# Variants of a minibinder against a sugar transporter subunit

The target was subunit IIB of a lactose/cellobiose PTS transporter from Lactobacillales.

Target sequence: METPAITHQTTKDPESIPTPSLVTDKEINVLVLCAGAGTSAMLANAITEGAEAYHQPIHAQAGAYGSHYDIMQDYDMVVLAPQVNSYYEDIKADTDRLGIKLIATEGAEYIGLTRNPKAAIDFVLAQF

Starting binder: VVFFNFPANSPESIAIVQLIISLYAPYDDLSDEEIFRRVRNEFGDDMSEDEIELFRRRWREYRQ

All structures and binding effects here were computed rather than measured, and they may be mistaken.

1. The binder replacement I16L was computed to be unfavorable. In the binder's first helix, I16 had rested against target residues M42 and I111, but with leucine the binder could not be placed reliably. The two side chains have the same size and branch differently, which suggests that shape mattered here. The starting design was retained.

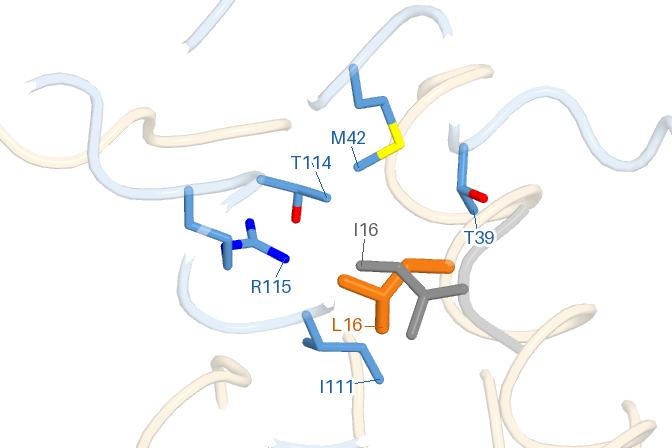
I16L is shown with the old side chain in gray, the new one in orange, and target residues T39, M42, I111, T114 and R115 in blue. These views use one predicted model apiece and draw its polar contacts as dashes; some don't hold up in repeat predictions, and the text doesn't count them.

2. D28E left the modelled interaction about the same. Neither acidic side chain made lasting contact with the target from this binder loop, so the extra length probably had nothing to act on. The replacement was not kept.

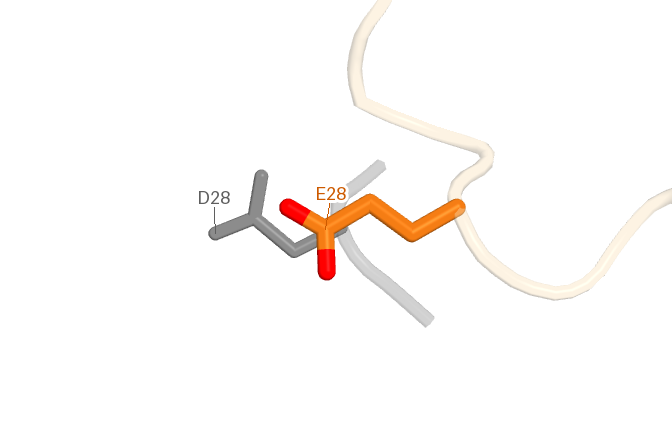
D28E is shown with no target residue near enough to draw.

3. With I16K, the modelled interaction got much weaker. As with leucine, no dependable bound arrangement emerged. Lysine both changed the shape and brought a charge to the spot beside the target's nonpolar M42 and I111, which may explain the larger penalty. I16 stayed.

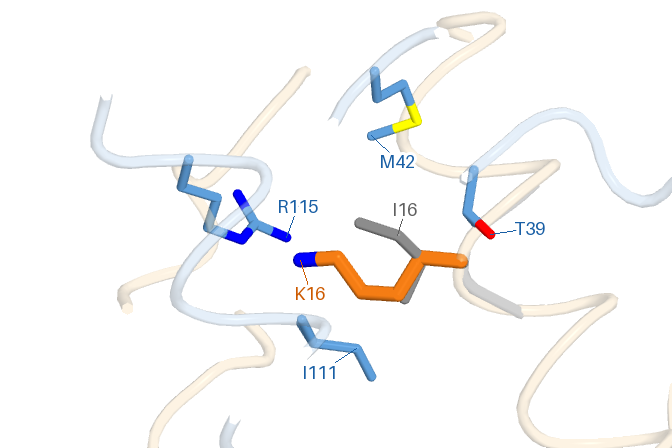
I16K is laid onto the earlier design's pose, beside target residues T39, M42, I111 and R115.

4. Together, V2F and D46V were computed to be strongly favorable. In a binder loop, D46 had offered only a backbone hydrogen bond to target R115. V46 kept that bond and also nestled against target A108, I111 and G112, a nonpolar surface suited to valine. Near the binder's N-terminus, V2 had grazed target R115 and P117, whereas F2 found no stable partner. Binder F4 changed how it hydrogen-bonded to R115, and contacts with target A46 and K118 disappeared. The new packing at V46 is a plausible cause, though neither replacement was tested alone. This became the best design so far.

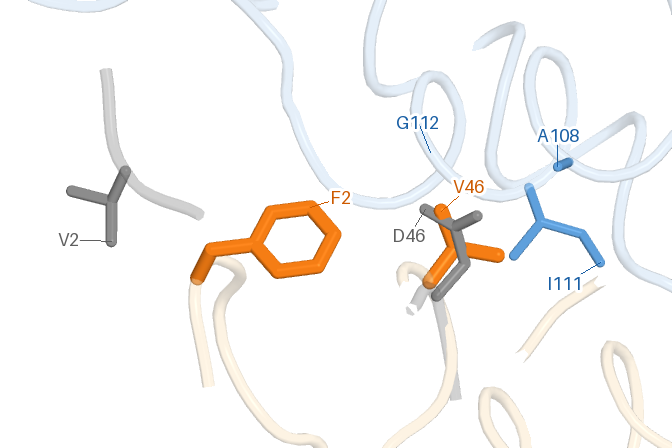
D46V and V2F are shown with target residues A108, I111 and G112.

5. The pair F3D and L19H was expected to hurt binding. L19, in the first helix, had touched target T39, Q83, Y110 and I111. Histidine stayed against this patch and hydrogen-bonded to Q83, but binder I20 lost contact with I111. In the N-terminal loop, D3 traded phenylalanine's packing against target R115 for a backbone bond to it and contact with target N116. The new bonds may not have repaid the loss of two hydrophobic side chains. Both replacements were dropped.

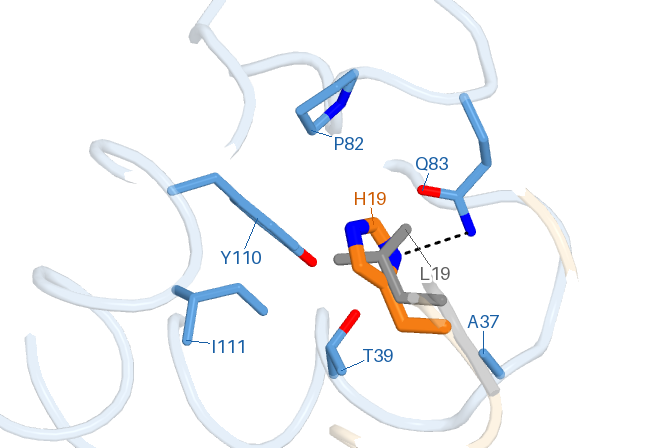
L19H is shown among target residues A37, T39, P82, Q83, Y110 and I111.

6. F43Y made little difference to predicted binding. From the binder's second helix, either ring lay against target G107, A108 and I111, so the added hydroxyl appeared to be tolerated without contributing much. F43 remained.

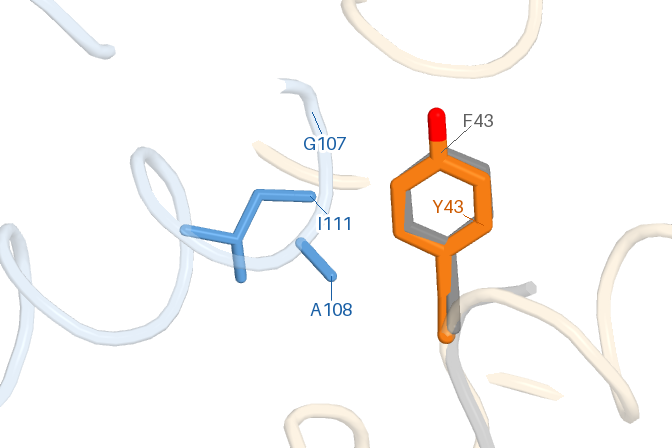
F43Y is shown beside target residues G107, A108 and I111.

7. The modelled interaction got weaker with A15T and M47E. In the first helix, A15 had sat against target G38, and threonine also reached T39 and M42. In a binder loop, M47 had only brushed target R115, while E47 formed a salt bridge with it. The binder shifted, however, and its F4 lost a backbone hydrogen bond to R115. Crowding at position 15 is one possible reason that the added contacts did not help. Neither replacement was carried forward.

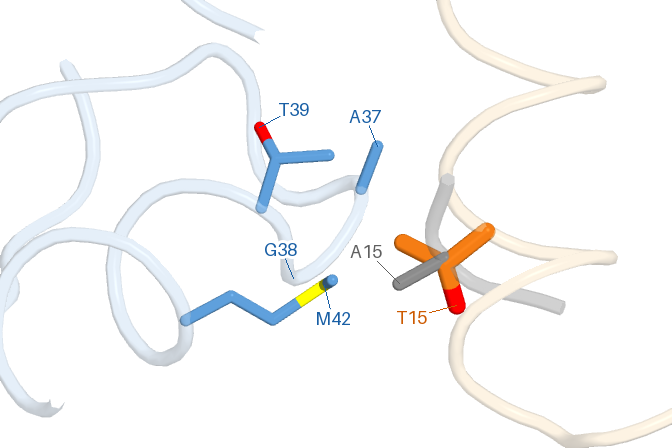
A15T is shown with target residues A37, G38, T39 and M42.

8. V1N was computed to be favorable. Neither valine nor asparagine held on to the target from the tip of the binder. Further along the loop, though, binder F4 gained a backbone-to-backbone hydrogen bond with target R115 and contact with target P117. The benefit may therefore have been indirect, through the way the loop settled. With N1 added, this was the best design so far.

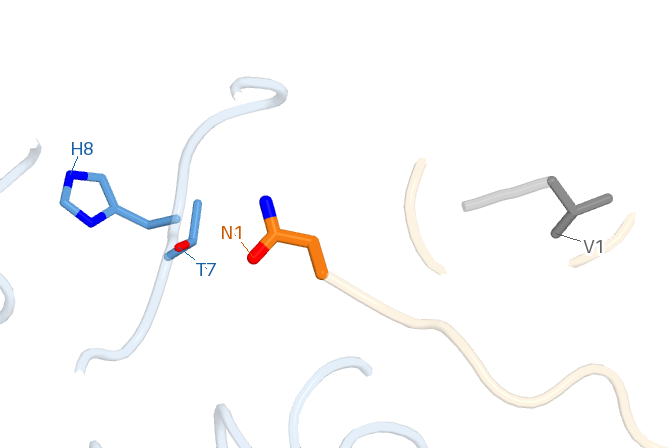
V1N is shown near target residues T7 and H8, with the old binder laid onto the new pose.

9. Combining F3Q with E12Y was expected to hurt considerably. Binder F3 had leaned on target R115, whereas Q3 only skimmed target E49. In the first helix, Y12 touched target M42 just as E12 had. The backbone hydrogen bonds from binder F2 to target N116 and from binder F4 to target R115 vanished. That suggests a loosened N-terminal loop, although the blame cannot be assigned to either replacement. Both were discarded.

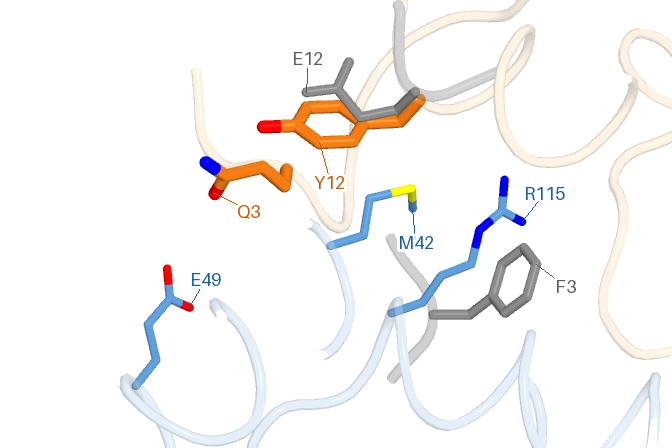
E12Y and F3Q are shown with target residues M42, E49 and R115.

10. F4Q was computed to be roughly neutral. Glutamine gave up the ring's contact with target P117 but still lay against target R115 and kept the backbone hydrogen bonds to it. This loop position seemed to work mainly through its backbone. The design kept F4.

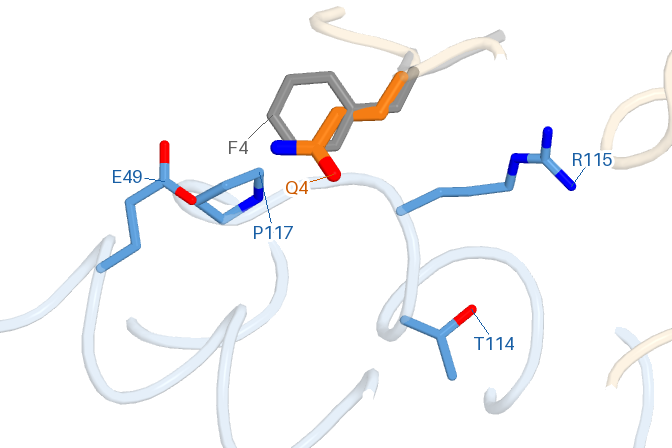
F4Q is shown beside target residues E49, T114, R115 and P117.

11. Predicted binding hardly moved with F4L and F43Y. Like glutamine, L4 preserved the bonds and packing with target R115 while losing P117. Y43 again covered target G107, A108 and I111. Both binder positions appeared to allow some variety as long as those contacts survived. Neither replacement was adopted.

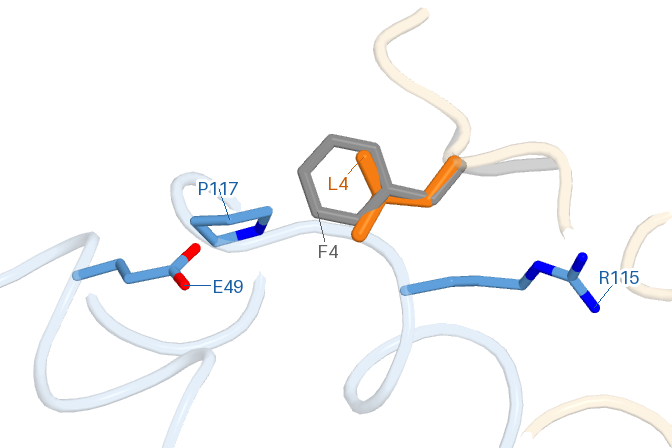
F4L is shown with target residues E49, R115 and P117.

12. F4E with L23Y was computed to be strongly unfavorable. E4 lost the hold that F4 had on target R115 and P117. In the first helix, L23 had fitted against target P82 and Q83, but Y23 made no persistent contact. Binder F2 and F6 lost contacts too. Tyrosine may have been too bulky, or glutamate's charge may have unsettled the loop, and the trial could not separate the two. F4 and L23 stayed.

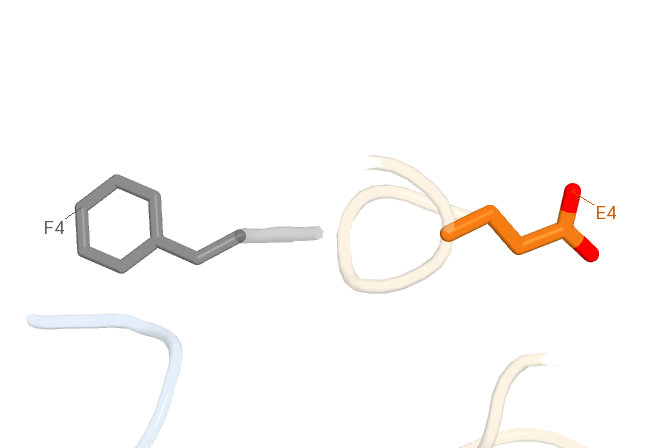
F4E is shown with the old binder laid onto the new pose and no target residue close enough to draw.

13. F2N was expected neither to help nor to hurt. In the best design so far, binder F2 lay against target N116 and P117 and made a backbone hydrogen bond to N116. Asparagine kept only a glancing contact with N116, and binder F4 slipped off P117. These contacts were apparently dispensable, but the replacement was not taken up.

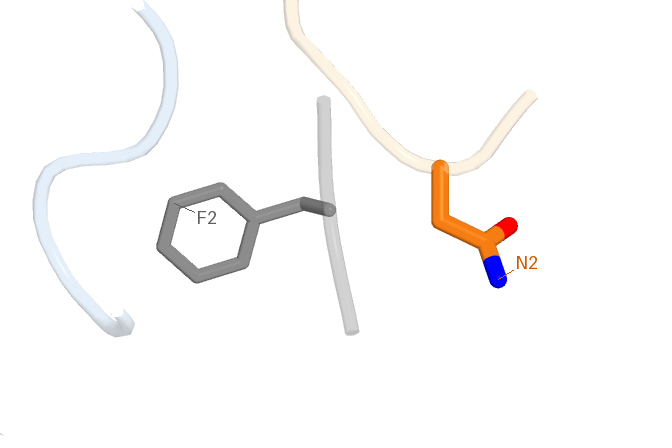
F2N is shown with the old binder laid onto the new pose, without any target residue in drawing range.

14. A15E and L19K together made the modelled interaction far weaker. The binder had no trustworthy placement, so new contacts could not be read. Previously, its A15 had sat against target G38 and its L19 against target T39, Q83, Y110 and I111. Long, charged side chains would plausibly suit neither the close approach to glycine nor the partly hydrophobic patch. The pair was set aside.

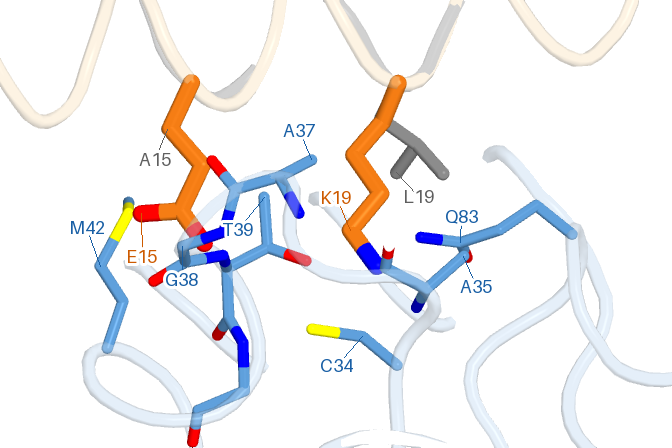
L19K and A15E are laid onto the earlier design's pose, near target residues including A37, G38, T39, M42 and Q83.

15. The replacements V46T and M47D were expected to hurt a great deal. Again the prediction settled on no reliable complex. Threonine resembles valine in shape, but would put a hydroxyl where binder V46 had met target A108, I111 and G112. Aspartate added a charge where binder M47 had lightly touched target R115. Either could have disturbed this loop, and neither was kept.

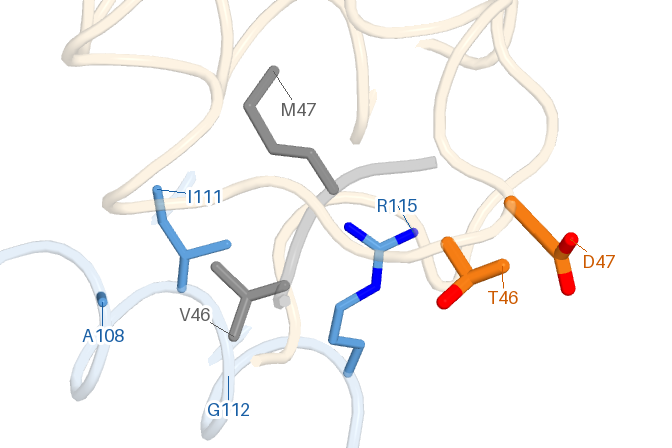
V46T and M47D are laid onto the earlier design's pose, with target residues A108, I111, G112 and R115.

16. With Q18R and I20V, the modelled interaction got stronger. Both positions lie in the binder's first helix. R18 only grazed target A37, as Q18 had, and the shorter V20 touched target I111 more lightly than I20. Binder F2 also lost its backbone hydrogen bond to target N116. These contacts do not explain the gain. Both replacements were carried forward.

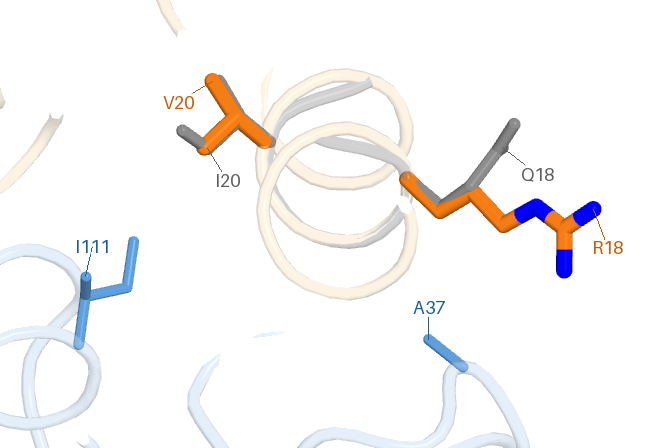
I20V and Q18R are shown with target residues A37 and I111.

The best variant overall came from trial 16. It carried V1N, V2F, Q18R, I20V and D46V, had a confidently predicted interface, and was computed to be far more favorable than the start.

Final binder: NFFFNFPANSPESIAIVRLVISLYAPYDDLSDEEIFRRVRNEFGDVMSEDEIELFRRRWREYRQ

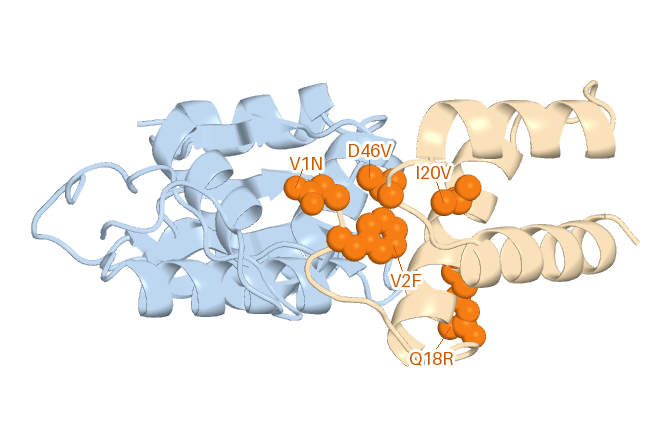
The whole final complex is shown with the target in pale blue, the binder in pale orange, and side chains that differ from the start as orange spheres.

The predictions favor hydrophobic cover around target I111, supplied by binder I16, L19, F43 and V46. Position 16 preferred isoleucine even over leucine, while position 43 accepted phenylalanine or tyrosine. Evidence from paired replacements also points to valine at 46, leucine at 19, a small alanine at 15 opposite target G38, and leucine at 23 against target P82 and Q83.

The other predicted anchor is target R115, held by backbone hydrogen bonds from binder positions 4 and 46, packing from the N-terminal phenylalanines, and a salt bridge from binder E51, which was never varied. Position 4 tolerated glutamine or leucine, with its backbone bonds intact in both. The predictions also favor asparagine at 1 and the R18 and V20 pair, despite little direct contact.

They argue against lysine at 16 and, less certainly because the replacements came in pairs, against polar or charged side chains at 3, 19 and 46, extra bulk at 15 and 23, and acidic residues at 4 and 47. An added hydrogen bond or salt bridge was no guarantee of stronger predicted binding.